Student: What chemical problem does this site on the toxin CcdB, from an unclassified Bosea, pose for a nanobody?

The target sequence is: MAQYDVYEHPGERLRAEYPFVIDLQADLLSSFDTRVIVPLRRAELLPAIKRLNPSFTVDGIKVVLVPTEIVAIRRNLLGPPVTSLAKEHFAITAALDLMLTGI

The starting nanobody is: DVQLVESGGGLVQAGGSLRLSCAASGFTSNILYLYWGRQAPGKGREWVSFIELPSGYIAYASSVKGRFTISRDNAKNTLYLQMNNLKPEDTALYYCAKVELTDDGLRRSWGQGTQVTVSS

Folding the sequences together gives this model.
């Protein structure tokens, strides 16, 4: 389990709109029983704000990051990872910075 | 390339037990996860249980926790799933899977699966 690992959304009811979540907890903090996650929403469902909602493709599905819905969940609610978005770290970090600082 | 072959499925009455096996045909040192998933008729795939390597962390889906036990035999490169107190809703194609670390990410691969049918 590592930062930027992507999982199927743990809430079955939410998967139609939010098929995945991404783990954004720094690897230094991996001893905790919880993970900080951000949902990935289907890109076609809502308009995206540039830089705040960067887009990616996961398992052939176009999704956008929704940093404003950041939440912590128990590690045991997350399955095995679907993929990693570590190569997209710059765009993801920029979106989190924009959410937290406005710049 | 590591191939995964499942066995041990079958027809069982509700309340019964089955033990699934998954033989790996080779080895790579970059395997990070070994797991069981399942796919019921008319539903998507869902994870059932996994082992994270090398930590040994084990997790279960809430629907099977307390009834199913994942284990492995390192000498044989074999993953097991002991399924107890089976229910009709456990009826599915069960497959084993692995997640490997690559240069640019993670790679998932799956066996063909073994059918489990639980009758009332």
């Amino acid at each position: 389990m590592a930062q930027y690992d992507v999982y199927e959304h743990p809430g079955e009811r939410l998967r139609a709109e939010y098929p995945f979540v991404i783990d954004l907890q720094a690897d230094l903090l991996s001893s905790f029983d919880t993970r900080v996650i951000v949902p990935l929403r289907r890109a076609e469902l809502l308009p995206a704000i540039k830089r705040l909602n960067p887009s990616f493709t996961v398992d052939g599905i176009k999704v956008v990051l929704v940093p404003t819905e950041i939440v912590a969940i128990r590690r045991n609610l997350l399955g095995p990872p679907v993929t990693s978005l570590a190569k997209e770290h710059f765009a993801i970090t920029a979106a989190l910075d924009l959410m937290l600082t406005g710049i | 390339d590591v191939q995964l072959v499942e066995s041990g499925g079958g027809l069982v009455q509700a309340g019964g037990s089955l033990r699934l096996s998954c033989a790996a045909s080779g080895f790579t040192s970059n395997i990070l996860y070994l797991y069981w998933g399942r796919q019921a008729p008319g539903k998507g795939r869902e994870w059932v249980s996994f082992i994270e390597l090398p930590s040994g962390y084990i997790a279960y889906a809430s629907s099977v926790k307390g009834r199913f036990t994942i284990s492995r035999d390192n000498a044989k490169n074999t993953l097991y799933l002991q399924m107890n107190n089976l229910k009709p809703e456990d009826t599915a194609l069960y497959y084993c899977a692995k997640v490997e670390l690559t240069d640019d990410g993670l790679r998932r691969s799956w066996g063909q699966g073994t059918q489990v049918t639980v009758s009332s």

Tutor: Much of the site is loop, where glycine, prolines and exposed backbone lie between charged residues, so a binder must combine close packing with well-placed polar groups. Nothing here is measured in a lab; structures and effects alike are computed predictions. Numbering runs sequentially along each chain.

Student: The first round is L32Y. Binder Leu32, in CDR1, has no stable target contact. Should I prioritize this substitution when choosing binders to make?

Tutor: No, predicted binding falls sharply. The variant cannot be placed reliably on the target, so no contacts explain the loss.

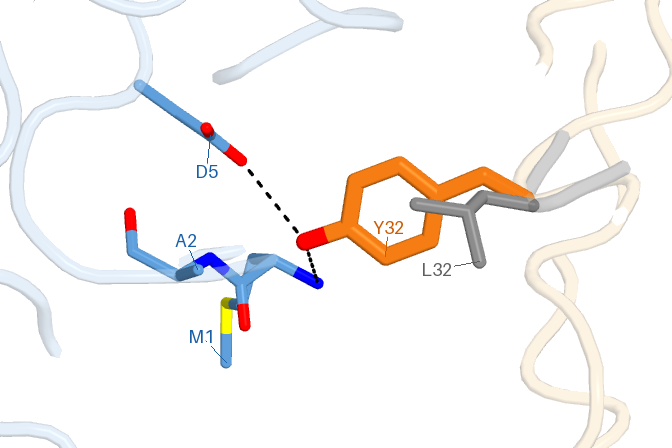
L32Y near target Met1, Ala2 and Asp5, with the old side chain gray, the new one orange and target residues blue. In every panel, a dashed line is a polar contact in that particular model; some don't hold up in repeat predictions, and the text doesn't count them.

Student: Binder Pro54, in CDR2, also lacks a lasting contact. Does the P54S variant hold on as well as before?

Tutor: Yes, and it is predicted to hold better. Ser54 makes no consistent contact either, though replacing proline may let the loop settle differently. This becomes the parent, the best design so far, on which new substitutions are made.

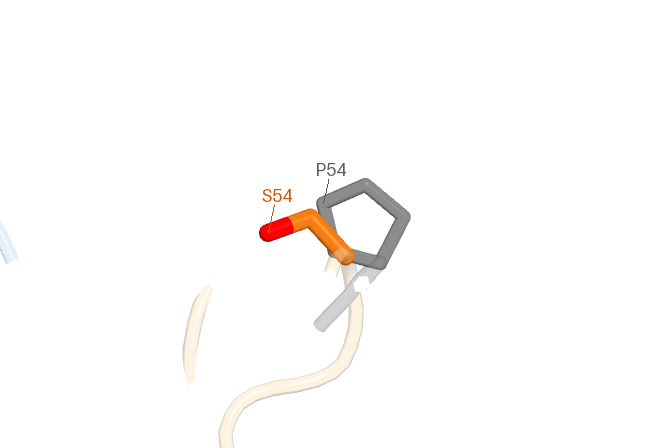
P54S, with no target residue close enough to draw.

Student: Binder Phe50, in CDR2, lies against target Gly79 and Pro80. Does F50Y retain less affinity than the parent?

Tutor: No, it is predicted to hold more, and it is carried forward. Tyr50 keeps that packing and adds a hydrogen bond to the backbone of target Leu78, the likely source of the gain.

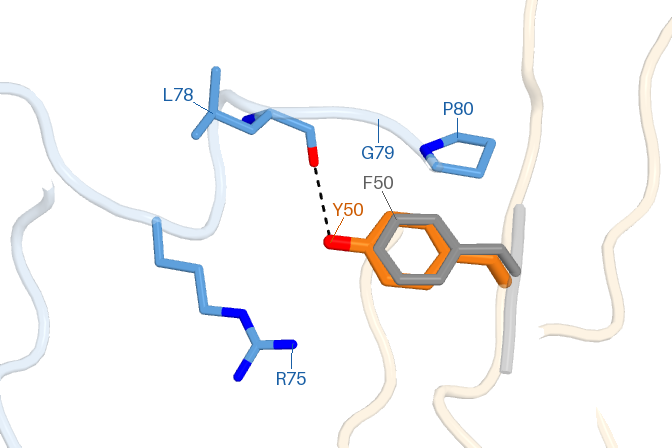
F50Y with target Arg75, Leu78, Gly79 and Pro80.

Student: Binder Tyr35, in CDR1, rests on target Pro80. Binder Tyr57, in CDR2, lies against target Arg75 and hydrogen-bonds to the Asn76 backbone. Should we expect Y35L+Y57W to improve the binder?

Tutor: No, expect a large decline. Leu35 still meets Pro80, while Trp57 touches Arg75 and Asn76 without the hydrogen bond. Either new shape might fit poorly, but their effects cannot be separated.

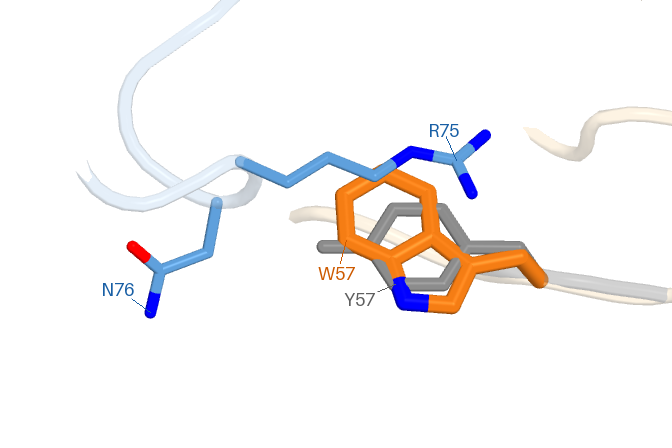
Y57W with target Arg75 and Asn76.

Student: Binder Asp104, in CDR3, forms a salt bridge with target Lys87. How's binding affected by D104L?

Tutor: Very negatively, in the prediction. Leu104 only grazes Lys87. The likely cost is trading a charge partner for a hydrophobic group with little to bury itself against.

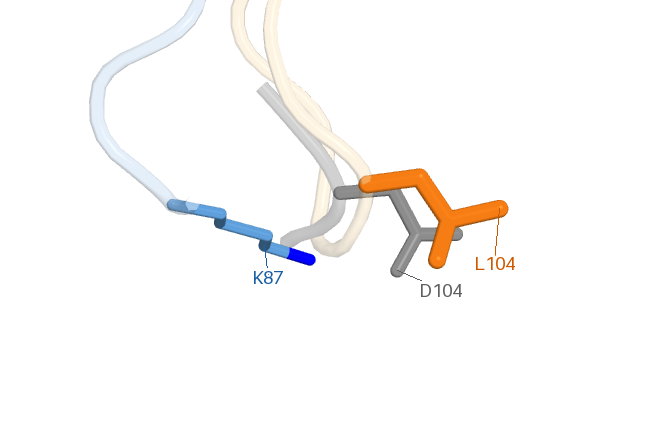
D104L with target Lys87.

Student: Binder Glu52, in CDR2, hydrogen-bonds to the target's Met1 backbone and pairs with its Arg75. Binder Val99, in CDR3, just brushes target Pro80 and Pro81. If E52W+V99M were the only difference from the parent, would binding remain the same?

Tutor: No, it is predicted to decrease greatly, and no reliable bound arrangement emerges. A bulky ring replacing the acid plausibly disrupts those polar contacts, though Met99 may contribute.

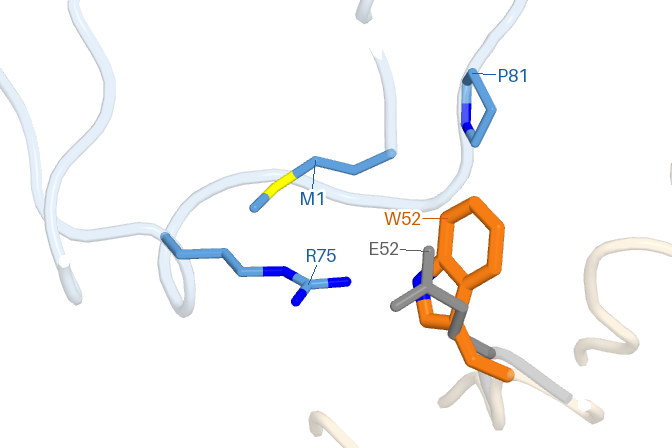
E52W laid onto the earlier design's pose, with target Met1, Arg75 and Pro81.

Student: Binder Tyr50 bonds to the target's Leu78 backbone and covers its Gly79 and Pro80, while binder Thr102, in CDR3, has no regular partner. Should I prioritize Y50F+T102V?

Tutor: No, predicted binding falls. Phe50 keeps the packing but loses the hydrogen bond, and Val102 gains no contact. That agrees with the earlier benefit of the hydroxyl, although Val102 is not tested alone.

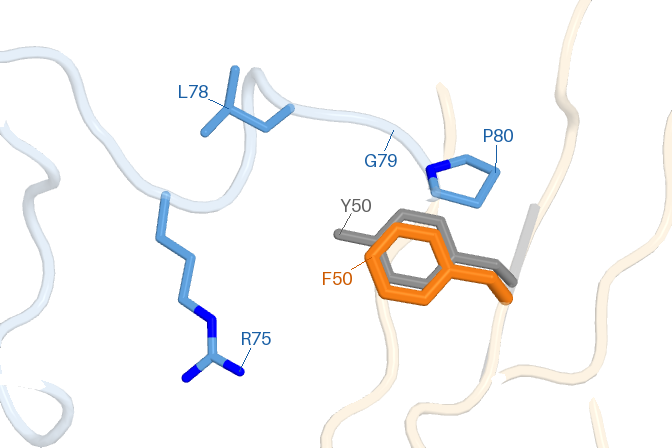
Y50F with target Arg75, Leu78, Gly79 and Pro80.

Student: Binder Tyr35 sits against target Pro80. Does the Y35F variant still hold on as well as before?

Tutor: Yes, about as well, by prediction, so the parent keeps tyrosine. Phe35 also meets Pro80, suggesting that the ring does the work here and the hydroxyl is dispensable.

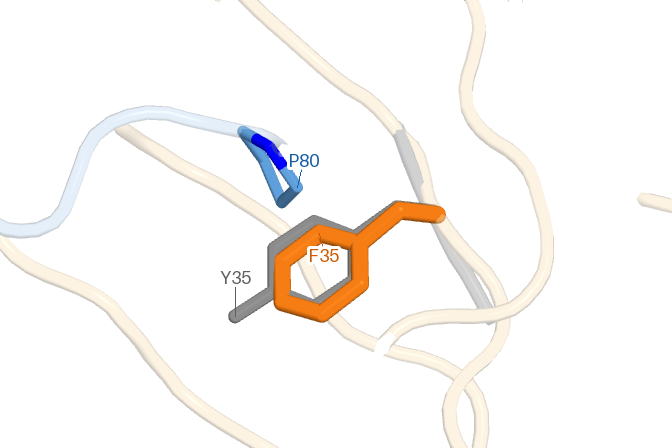
Y35F with target Pro80.

Student: Binder Tyr57 leans on target Arg75 and bonds to the Asn76 backbone. Does Y57F retain less affinity than the parent?

Tutor: No, predicted affinity is about the same, and the parent stays. Phe57 lies against both residues without the hydrogen bond, so that bond seems to add little.

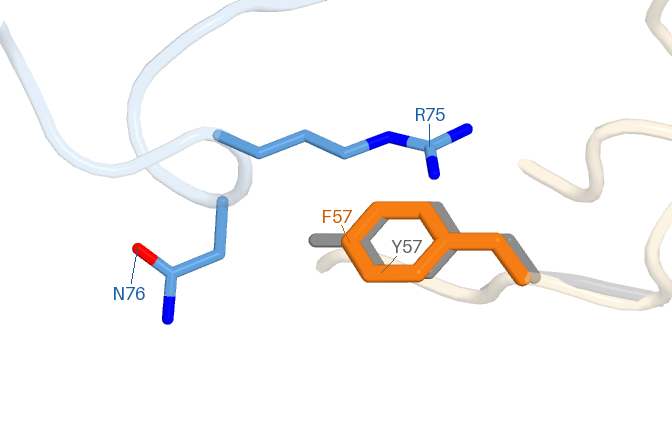
Y57F with target Arg75 and Asn76.

Student: Binder Tyr33, in CDR1, and Glu52 both bond to the target's Met1 backbone. Tyr33 also touches target Pro81, and Glu52 pairs with target Arg75. If we introduced Y33R+E52D, should we expect improvement?

Tutor: No, expect a steep decline, with no dependable placement on the target. Arginine might cover the proline poorly, or the shorter acid might alter the fit; this round cannot tell which.

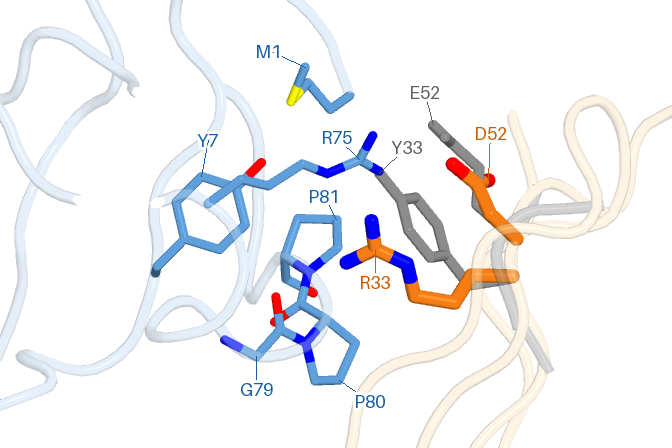
Y33R+E52D laid onto the earlier design's pose, with target Met1, Tyr7, Arg75, Gly79, Pro80 and Pro81.

Student: Binder Leu106, in CDR3, nestles against target Pro81, Thr83 and Ser84, and binder Tyr57 contacts target Arg75 and Asn76. How's binding affected by Y57W+L106T?

Tutor: Negatively, by a large predicted margin. Trp57 touches only Arg75, and Thr106 exchanges the leucine's packing for a hydrogen bond to the Ser84 backbone. Lost hydrophobic contact may matter, but Trp57 also appears in an earlier large decline, so neither takes sole blame.

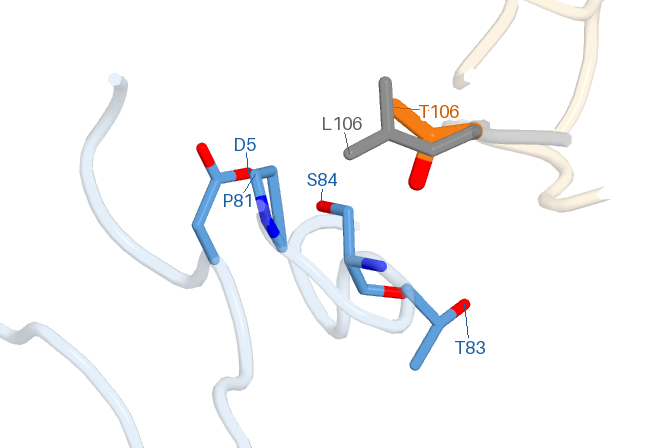
L106T with target Asp5, Pro81, Thr83 and Ser84.

Student: Binder Leu32 still has no stable contact, and Glu52 engages target Met1 and Arg75. If L32Y+E52D were the only difference from the parent, would binding remain the same?

Tutor: No, it is predicted to increase, and both substitutions join the parent. Tyr32 hydrogen-bonds to target Asp5 and the backbones of Met1 and Ala2, while fitting against Met1, Asp5 and Pro81. Asp52 keeps both of the glutamate's interactions. Binder Tyr33 now also reaches target Pro80, and binder Ser54 bonds to the Met1 backbone.

Student: Why does L32Y fare so differently from the first round?

Tutor: Its surroundings now include Tyr50, Asp52 and Ser54. Perhaps the shorter acid or the altered loop makes room around the target's N-terminus, but no variant isolates the cause.

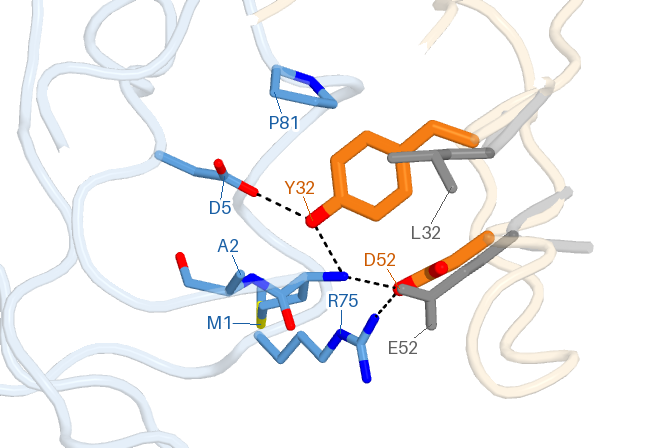
L32Y+E52D with target Met1, Ala2, Asp5, Arg75 and Pro81.

Student: Binder Tyr32 now grips that N-terminal region, and Tyr50 bonds to target Leu78. Should I prioritize Y32K+Y50F?

Tutor: No, predicted binding falls a long way. Lys32 finds no lasting contact, and Phe50 keeps only its packing. The binder also loses the contacts from Tyr33 to target Pro80, Asp52 to Arg75 and Ser54 to Met1, suggesting that these interactions support one another.

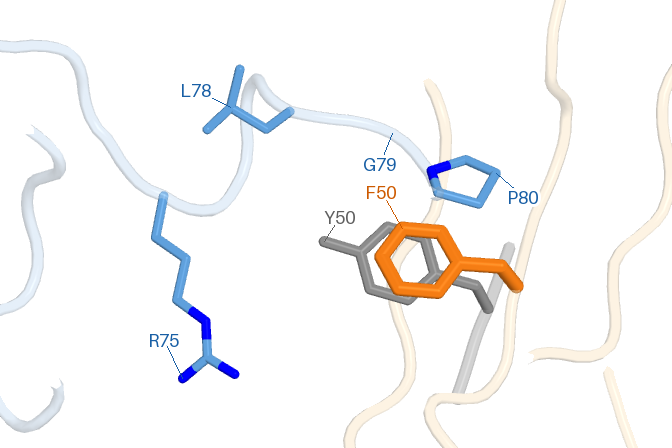
Y50F with target Arg75, Leu78, Gly79 and Pro80.

Student: Binder Thr28, in CDR1, makes no persistent contact. Does the T28N variant hold on as well as before?

Tutor: Yes, about as well in the prediction, and the parent is unchanged. Asn28 finds no partner either, probably because it lies outside the interface.

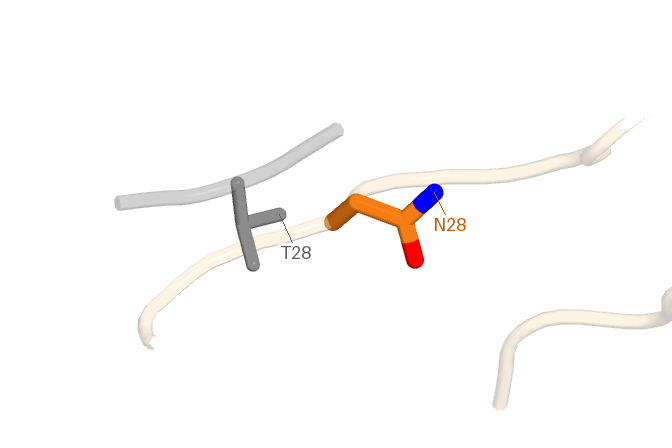
T28N, with no target residue close enough to draw.

Student: In this parent, binder Tyr57 simply rests against target Arg75. Does Y57E retain less affinity?

Tutor: Yes, it is predicted to retain less. Glu57 forms a salt bridge with Arg75, but the binder's framework Trp47 loses contact with target Leu78. A ring against this arginine seems worth more than a second acid, perhaps because binder Asp52 already pairs with it.

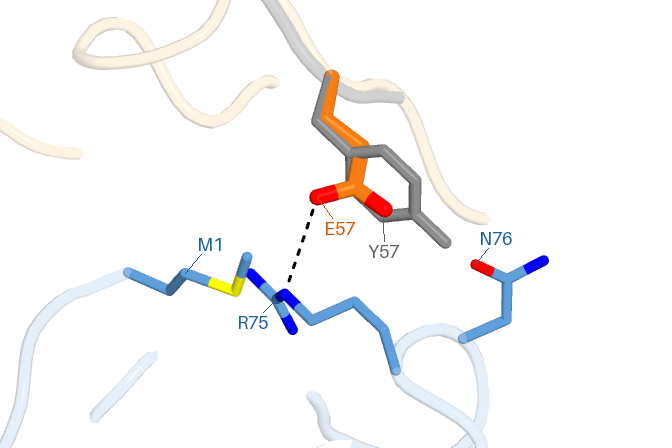
Y57E with target Met1, Arg75 and Asn76.

Student: Binder Arg108, in CDR3, forms a salt bridge with target Asp59, touches Val82 and bonds to its backbone. Should we expect R108Y to improve the binder?

Tutor: No, expect a decline. Tyr108 still touches Val82 and bonds to the Pro81 and Val82 backbones, but the salt bridge is gone. Binder Tyr33 gains packing with target Met1, while binder Leu106 loses target Ser84. The new contacts apparently do not repay those losses.

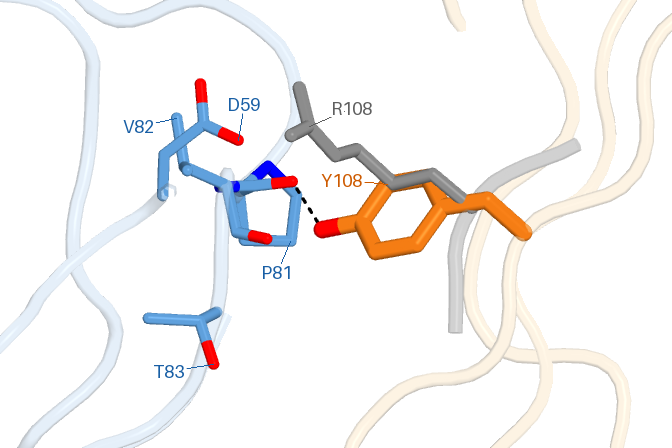
R108Y with target Asp59, Pro81, Val82 and Thr83.

Student: Which design is best overall?

Tutor: The one carrying L32Y+F50Y+E52D+P54S. It is predicted to bind far better than the start, with a confidently modelled interface.

Its sequence is: DVQLVESGGGLVQAGGSLRLSCAASGFTSNIYYLYWGRQAPGKGREWVSYIDLSSGYIAYASSVKGRFTISRDNAKNTLYLQMNNLKPEDTALYYCAKVELTDDGLRRSWGQGTQVTVSS

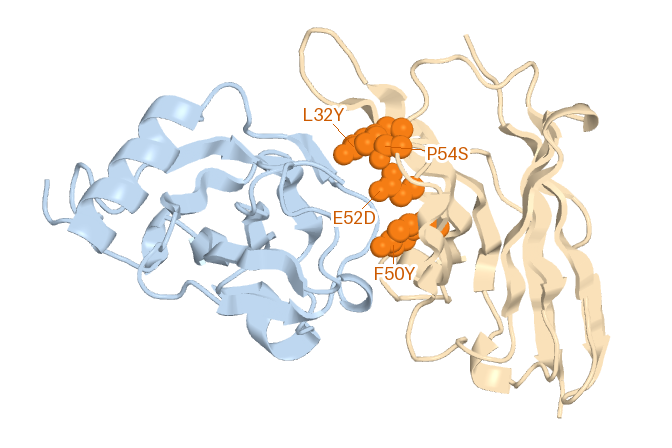
The whole final complex, target pale blue and binder pale orange, with side chains that differ from the start as orange spheres.

Student: So what does this target want from a binder?

Tutor: The predictions favor aromatic rings over the target loop from Leu78 to Pro81, supplied by binder Tyr33, Tyr35, Trp47 and Tyr50. The hydroxyl helps at 50, whereas phenylalanine serves equally at 35 and at 57, beside target Arg75. At the target's N-terminus, they favor binder Tyr32 together with Asp52 and Ser54, all bonding to backbone. The binder's charges complement the target's: Asp52 with Arg75, Asp104 with Lys87 and Arg108 with Asp59. Binder Leu106 adds hydrophobic packing along the target's strand.

They argue against removing those charges or replacing the ring at 57 with an acid. Tryptophan at 52 or 57, lysine at 32, arginine at 33, leucine at 35 and threonine at 106 are also suspect, though each appears only alongside another substitution. Tyr32 is favored only in a suitable setting, so it should travel with its CDR2 partners.